# Fitting a helical minibinder to an AsnC family regulator

This site on an AsnC family transcriptional regulator from Pseudomonadota mixes hydrophobic side chains, charged groups and the exposed backbone of a strand. A binder has to cover the greasy surface without leaving the polar groups beside it short of partners.

Target: MDISDKDQQLISLLRENARLSVSEISRRLSVSRTAAQMRLQKLERNGVIDGYSVRLSASFIKDRVRALVMIKSPPANRIKIEKALSKIPQLTSLYSISGAFDLYAVISAASVAELDAAIDAIGRLDGVDDTMSSVILSTKIDR

Starting minibinder, 63 residues: DDVSIEEVEEEVQDSPRLRRLFQYLLRKYRRYVKQGGKDEKFRRNFQAQARAFKREAEEERRQ

Co-folded model of the target and the binder:
Amino acid sequence: MDISDKDQQLISLLRENARLSVSEISRRLSVSRTAAQMRLQKLERNGVIDGYSVRLSASFIKDRVRALVMIKSPPANRIKIEKALSKIPQLTSLYSISGAFDLYAVISAASVAELDAAIDAIGRLDGVDDTMSSVILSTKIDR
Amino acid sequence: DDVSIEEVEEEVQDSPRLRRLFQYLLRKYRRYVKQGGKDEKFRRNFQAQARAFKREAEEERRQ
């Protein structure tokens, strides 16, 4: 889907601050308020902007722990395993990857015990041949 | 060179966050030992992670 340079600029502005007013958007895009509002509504209506969310502060979530889990699974089991993985509440992202492992999961938990249990549950899934996990020690860049 | 568990524990002792995260790595290590302790791939990965804990603790102290 092709979008205009103005639409790309609007998206970039909202990625930095989604609470910009229509007035601020119009000034930064050098268009009328009406034009800015119509662009924003178009992007929401056509699904280019699929929704909004919040990013919580490090101090608020300071006790959460995260891990990266690589999963080895034969292709025949892939759909079954992905369906089972989708039911794990701690799993925040799941990627298909190239290389020695097949899937890459990001796990977030409220405690080390919860993290350990979630990773163990993944390793016990029928069709998972191997896992390799790494605990995220700190976030250096987020964005 | 391999790092000892005691060495890492000393390095992370002043960081409640790193101590807690290191407990997770220790749980995996204890299971590995109970399973016979023969998976060399696991041992190398554990050592790499243990060294990462040391580096992170040192970085925290510099800030």
């Amino acid at each position: 889907m092709d979008i205009s340079d103005k639409d790309q600029q609007l998206i970039s502005l909202l990625r930095e601050n989604a609470r910009l007013s229509v007035s601020e958007i119009s000034r930064r895009l050098s268009v009328s308020r009406t034009a800015a509002q119509m662009r924003l509504q178009k992007l929401e209506r056509n699904g280019v902007i699929d929704g909004y969310s919040v990013r919580l502060s490090a101090s608020f979530i300071k006790d959460r722990v995260r891990a990266l889990v690589m999963i080895k699974s034969p292709p025949a089991n892939r759909i079954k395993i992905e369906k089972a993985l989708s039911k794990i509440p701690q799993l925040t992202s799941l990627y298909s990857i190239s290389g020695a492992f097949d899937l890459y999961a990001v796990i977030s938990a409220a405690s080390v015990a919860e993290l350990d249990a979630a990773i163990d549950a993944i390793g016990r899934l029928d069709g998972v041949d191997d896992t390799m996990s790494s605990v995220i020690l700190s976030t250096k860049i987020d964005r | 060179d391999d790092v000892s568990i005691e060495e890492v524990e000393e390095e992370v002792q002043d960081s409640p966050r790193l101590r807690r995260l290191f407990q997770y790595l220790l749980r995996k290590y204890r299971r590995y030992v109970k399973q016979g302790g023969k998976d060399e791939k696991f041992r190398r990965n554990f050592q790499a992670q243990a060294r990462a804990f040391k580096r992170e603790a040192e970085e925290e102290r510099r800030q």

All structures and outcomes here come from computation, not from measurement. Of the residues discussed, those numbered up to 60 belong to the binder and all higher ones to the target.

## 1. L21S/A52W

The binder's Leu21, on helix 2, rests against the target's Val65, Val135 and Leu137, while Ala52, on helix 3, grazes Leu137. The design ranks worse than the start and is dropped. It cannot be placed reliably on the target, so contacts cannot explain the result or assign it to either swap.

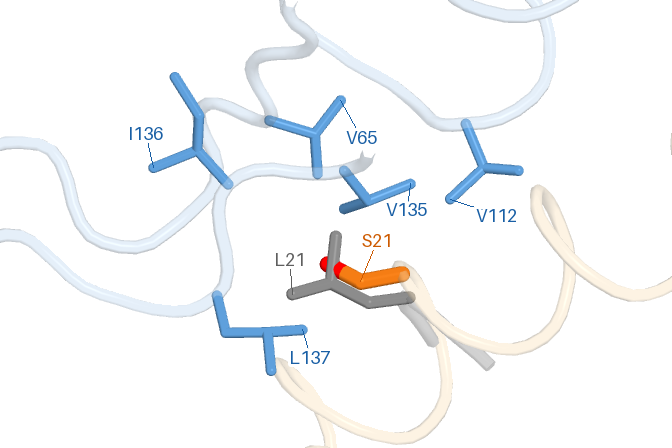
L21S near Val65, Val135 and Leu137, with the old side chain gray, the new one orange and target residues blue. The close-ups each come from a single predicted structure, whose polar contacts are dashed; the discussion ignores those that don't recur across predictions.

## 2. K41Y

Lys41, on helix 3, forms a salt bridge with the target's Asp130. The ranking hardly moves, and the start stays. Tyr41 lies against Met132, perhaps offsetting the loss of salt bridges to Asp130 and, elsewhere, Asp116.

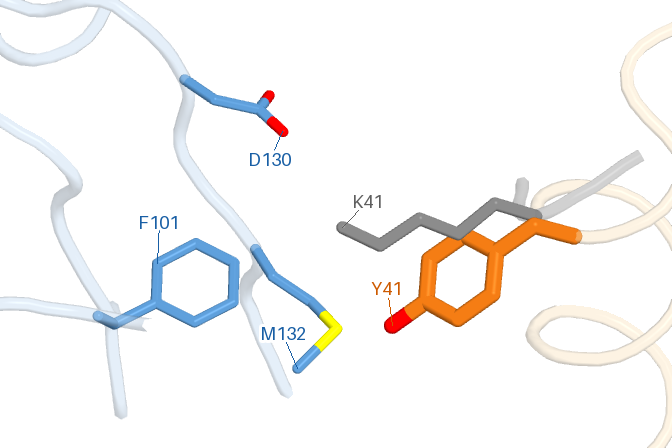
K41Y beside target Asp130 and Met132.

## 3. R27L/K41R

Arg27, on helix 2, pairs with the target's Asp116, and Lys41 with Asp130. This design ranks better and becomes the best design so far. Leu27 sits against Asp116, Arg41 keeps the Asp130 bridge, and Lys28 gains a hydrogen bond to the Ser133 backbone. Added packing with one charge pair preserved may explain the gain, though neither swap is isolated.

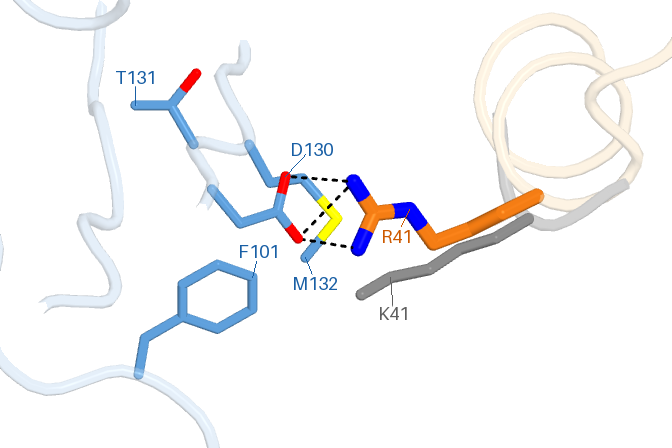
K41R beside target Asp130 and Met132.

## 4. E10R

Glu10, on helix 1, has no lasting contact with the target. Reversing its charge leaves the ranking about level and is not kept. Arg10 finds no partner either.

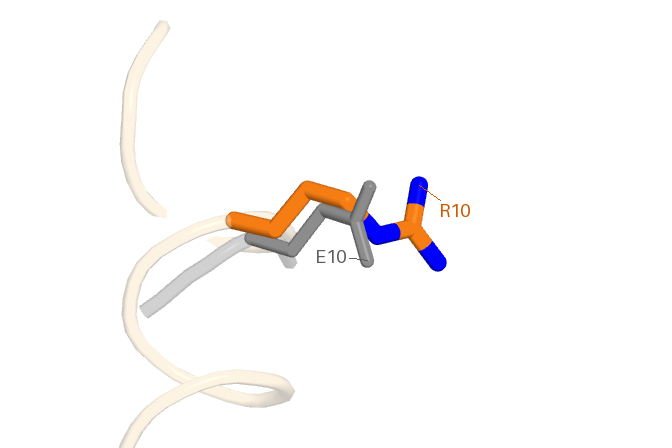
E10R, with no target residue close enough to draw.

## 5. K28R

Lys28, on helix 2, hydrogen-bonds to the target's Ser133, including its backbone. The design ranks about the same, so lysine stays. Arg28 pairs with Asp116 instead, apparently an even trade of polar contacts.

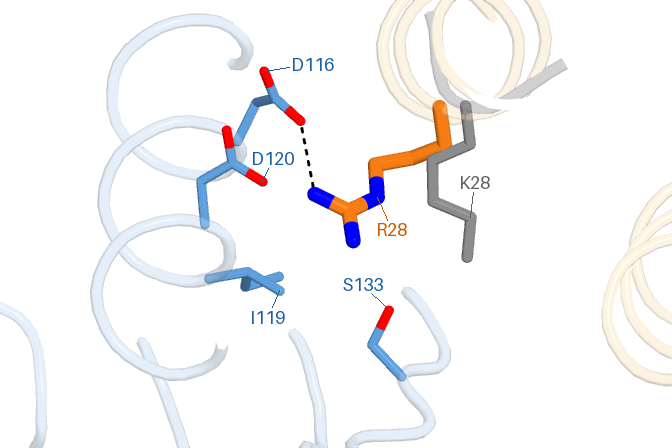
K28R near target Asp116, Asp120 and Ser133.

## 6. G37K/E60R

Neither Gly37, in a loop, nor Glu60, on helix 3, steadily touches the target. The pair is expected to make little difference and is set aside. Lys37 stays free, and Arg60 only brushes Leu137 and Ser138. Elsewhere, gains and losses may cancel: Arg17 switches backbone partners, Leu18 meets Leu137, and Arg20 leaves Asp63.

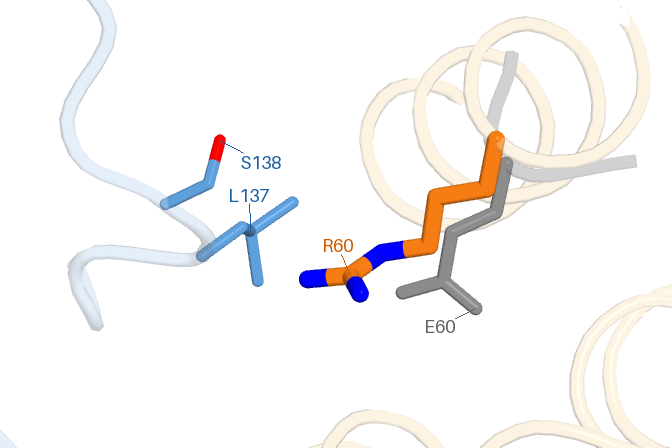
E60R near target Leu137 and Ser138.

## 7. Y24F

Tyr24, on helix 2, lies against the target's Val112, Asp116, Ile119 and Val135 and hydrogen-bonds to Ser133. The ranking is essentially unchanged, and tyrosine stays. Phe24 keeps the packing and adds Leu115, which suggests that the hydroxyl contributes little on balance.

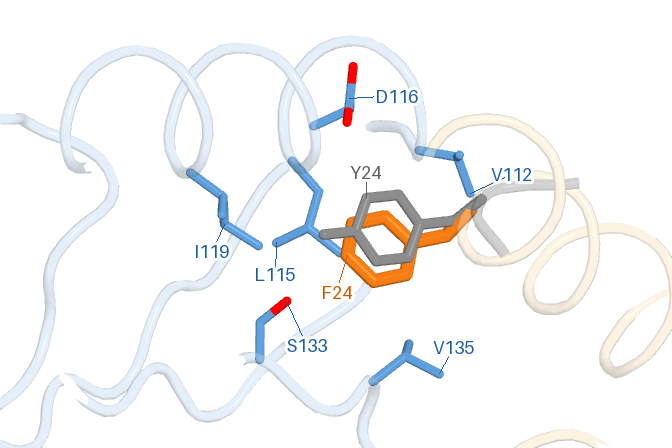
Y24F among target Val112, Leu115, Ile119, Ser133 and Val135.

## 8. E9Q

Glu9, on helix 1, makes no steady contact. Neutralizing it gives a similar rank and is not retained. Gln9 likewise stays off the target.

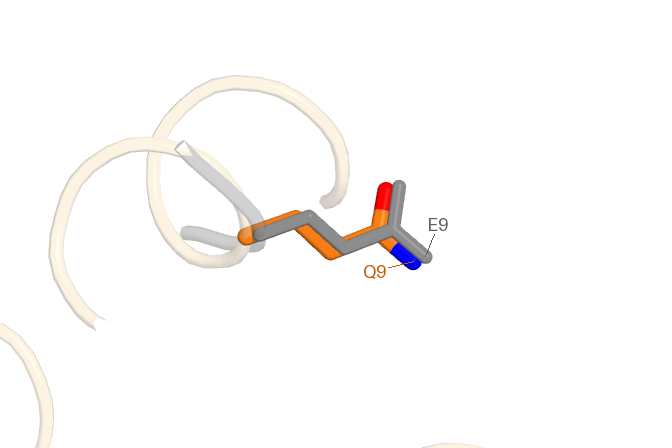
E9Q, with no target residue in drawing range.

## 9. R17Q

Arg17, on helix 2, hydrogen-bonds to the backbone of the target's Leu137. The design roughly ties and is left behind. Gln17 only skims Arg64 and Val65. Elsewhere, Leu18 gains contact with Leu137, possibly compensating for hydrogen bonds lost to Leu137 and Ser133.

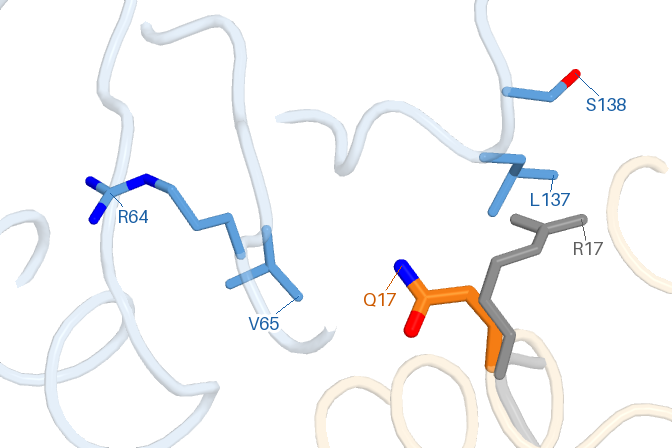
R17Q near target Arg64, Val65 and Leu137.

## 10. K28R/G37K

Lys28 bonds to the target's Ser133, while Gly37 has no partner. No clear change in rank follows, and neither swap is adopted. Arg28 bridges Asp116 and Asp120, Arg31 also reaches Asp120, and Lys37 remains free. Tyr24 loses Ile119 and Ser133, which may cancel the new charge pairs.

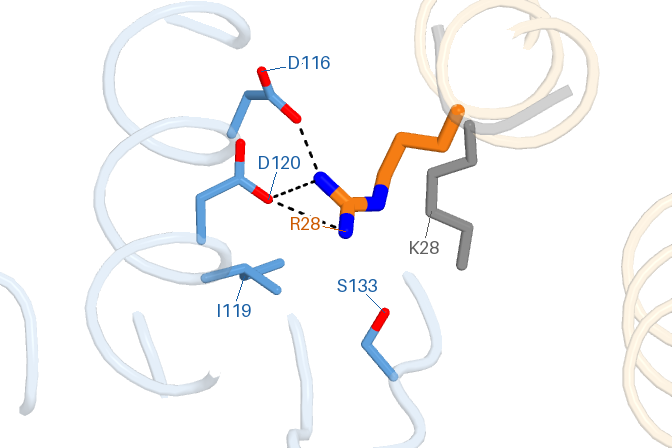
K28R beside target Asp116, Ile119 and Asp120.

## 11. R17W

Arg17, bonded to the Leu137 backbone, becomes tryptophan. The design ranks level with the best design so far, which stands. Trp17 keeps that bond and leans on the target's Asp63 and Val65. The position seems tolerant, with little reward for extra packing.

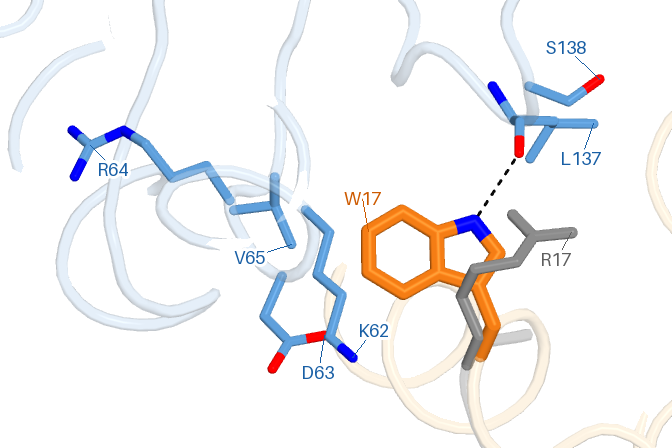
R17W near target Asp63, Val65 and Leu137.

## 12. L18V/L21S

On helix 2, Leu18 has no steady contact, and Leu21 touches the target's Val65 and Leu137. These swaps are expected to hurt and are discarded. Val18 scarcely reaches Leu137, Ser21 hydrogen-bonds to the Ile136 backbone, and hydrogen bonds elsewhere disappear. Both designs containing Ser21 fare worse, suggesting that a small polar group poorly replaces hydrophobic cover, although L21S never appears alone.

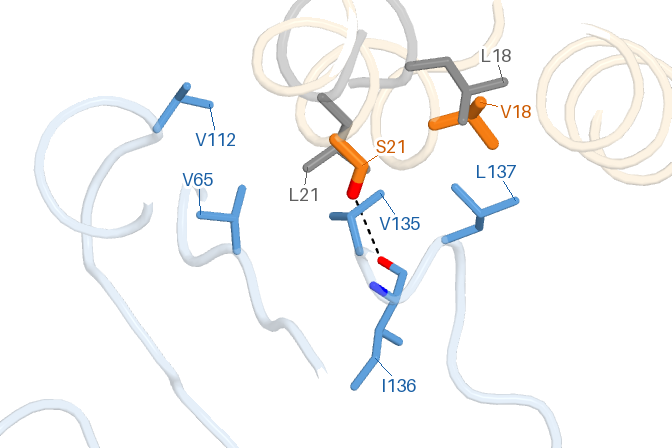
L18V/L21S near target Val65, Ile136 and Leu137.

## 13. Y24A

Tyr24 spans the target's Val112, Asp116, Ile119 and Val135 and bonds to Ser133. With alanine, the design ranks worse, so the ring stays. Ala24 reaches only Val112, probably leaving the hydrophobic patch between helix and strand underfilled.

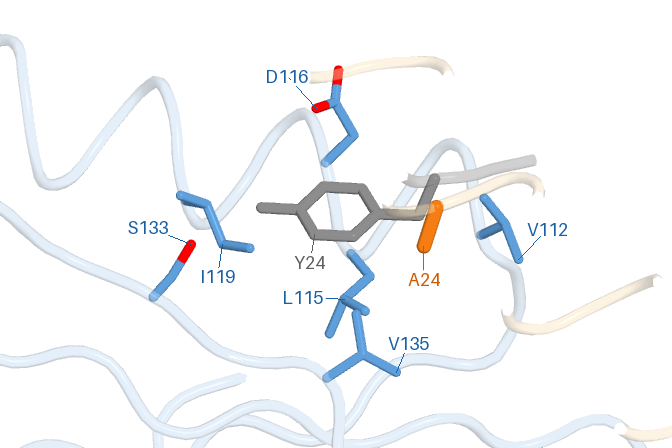
Y24A among target Val112, Ile119 and Val135.

## 14. L21M/R41N

Leu21 contacts the target's Val65 and Leu137, and Arg41 pairs with Asp130. The combination ranks worse and is dropped. Met21 keeps leucine's contacts and adds Val135, whereas Asn41 loses touch with the target. The missing contact at position 41 is a plausible cause, but methionine may also carry a cost.

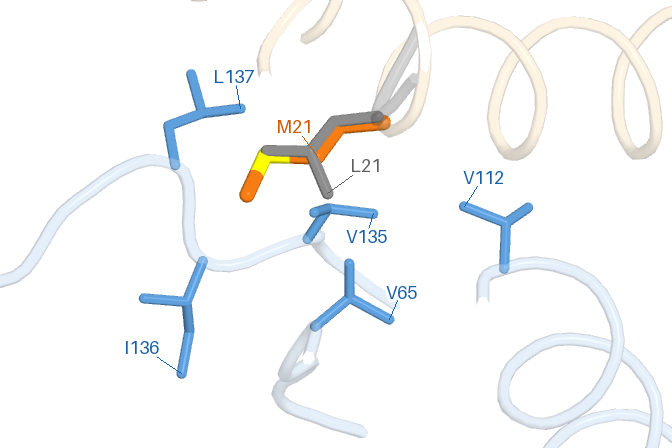
L21M beside target Val65, Val135 and Leu137.

## 15. R20L/K28R

Arg20, on helix 2, lies against the target's Asp63 in a salt bridge and bonds to the Lys62 backbone. Lys28 bonds to Ser133. Together the swaps are expected to help, and both carry forward.

Leu20 settles against Val112, Arg28 bridges Asp116 and Asp120, and Arg31 gains Asp120. Tyr24 moves its hydrogen bond from Ser133 to Asp116 and loses Ile119. Since K28R alone is neutral, the benefit likely comes from leucine's hydrophobic contact or from the two swaps acting together.

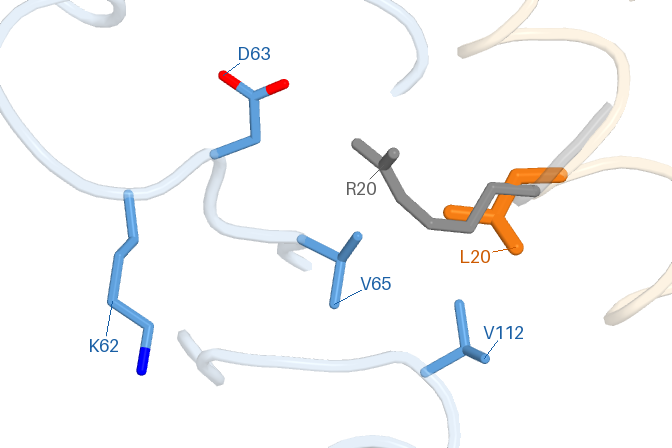
R20L near target Lys62, Asp63 and Val112.

## 16. Y24L/A52L

Tyr24 now touches the target's Val112, Leu115, Asp116 and Val135 and hydrogen-bonds to Asp116, while Ala52 grazes Leu137. The design ranks far worse and is discarded. Leu24 keeps the same neighbors without the hydrogen bond, and Leu52 still hardly meets Leu137. These contacts do not explain so large a drop. Leucine may fit less well than a flat ring, or bulk at position 52 may interfere.

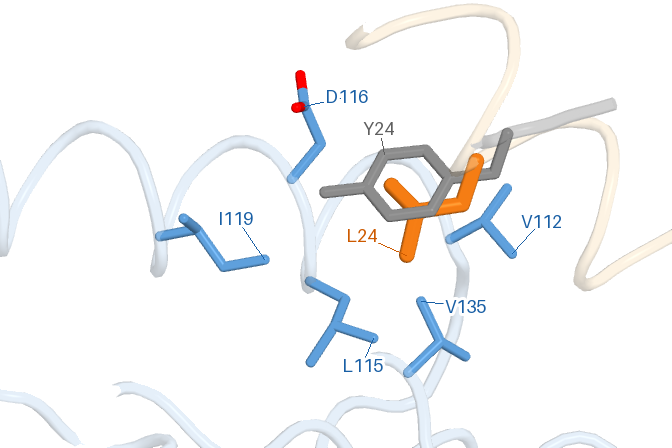
Y24L among target Val112, Leu115, Asp116 and Val135.

## 17. Y24F

Tyr24 covers the same patch, its hydroxyl bonded to the target's Asp116. Phenylalanine ranks better and joins the best design so far. Phe24 keeps the ring's contacts and recovers Ile119, although Leu21 loses Leu137.

The same swap is neutral in design 7, where tyrosine already reaches Ile119. Here, removing the hydroxyl may let the ring settle back onto that residue, so the value of the swap appears to depend on its neighbors.

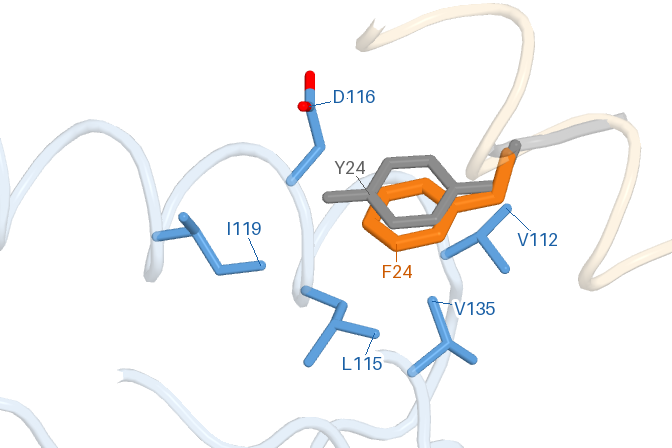
Y24F beside target Leu115, Asp116 and Ile119.

## 18. L21F

Leu21 sits against the target's Val65 and Val135. The swap is expected to hurt greatly, and leucine stays. Phe21 adds Val112 and Leu137, but the binder's Asn45 and Gln49 lose hydrogen bonds to the backbone of Ser133 and Val135, respectively. The larger ring may prop helix 3 away from the strand.

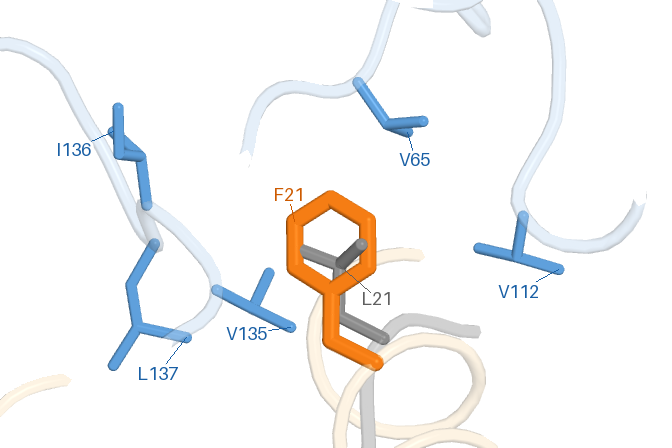
L21F among target Val65, Val112, Val135 and Leu137.

## 19. F24V/E56D

Phe24 covers the target's Val112, Leu115, Asp116, Ile119 and Val135. Glu56, on helix 3, touches Leu137, bonds to Ser138 and pairs with Lys140. This design ranks far worse and is not kept. Val24 loses Asp116 and Ile119, Asp56 retains only Leu137, and Glu59 also loses Lys140. Both new side chains seem too short, though their effects cannot be separated.

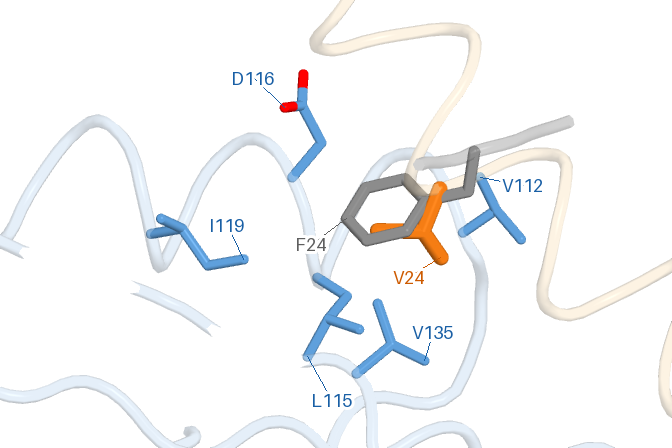
F24V near target Val112, Asp116, Ile119 and Val135.

## What this target wants from a binder

The overall best is design 17, carrying R20L/Y24F/R27L/K28R/K41R. It ranks far better than the start, and its interface is predicted with confidence.

Final sequence: DDVSIEEVEEEVQDSPRLRLLFQFLLLRYRRYVKQGGKDERFRRNFQAQARAFKREAEEERRQ

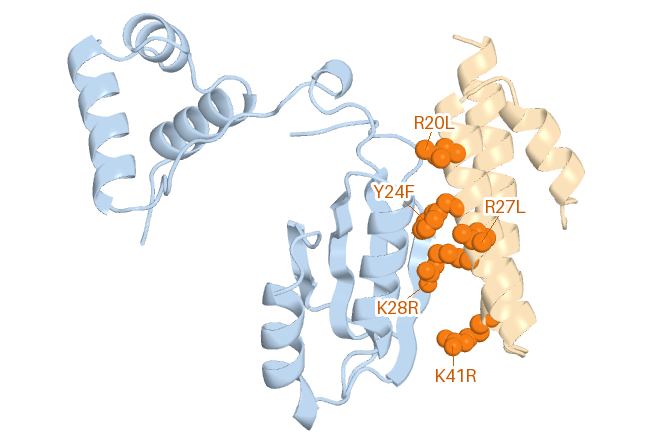
The final complex, with the target pale blue, the binder pale orange and side chains that differ from the start as orange spheres.

The predictions favor a hydrophobic center on binder helix 2. It needs an aromatic ring at position 24, ideally phenylalanine in this setting, over the target's Val112, Leu115, Ile119 and Val135. Leucine suits position 21 against Val65 and Val135, with Leu18, Leu20 and Leu25 extending the cover.

Around that center, they favor complementary charges: Arg28 and Arg31 facing the target's Asp116 and Asp120, Arg41 facing Asp130, and Glu56 and Glu59 facing Lys140. The amides of Asn45 and Gln49 hydrogen-bond to the strand's backbone, while Phe42 and Phe53 cover Met132 and Leu137.

They disfavor alanine at position 24 and phenylalanine at 21. Paired swaps also caution against leucine or valine at 24, serine at 21, and shorter side chains at 41 and 56. Charge changes away from the interface bring no predicted benefit.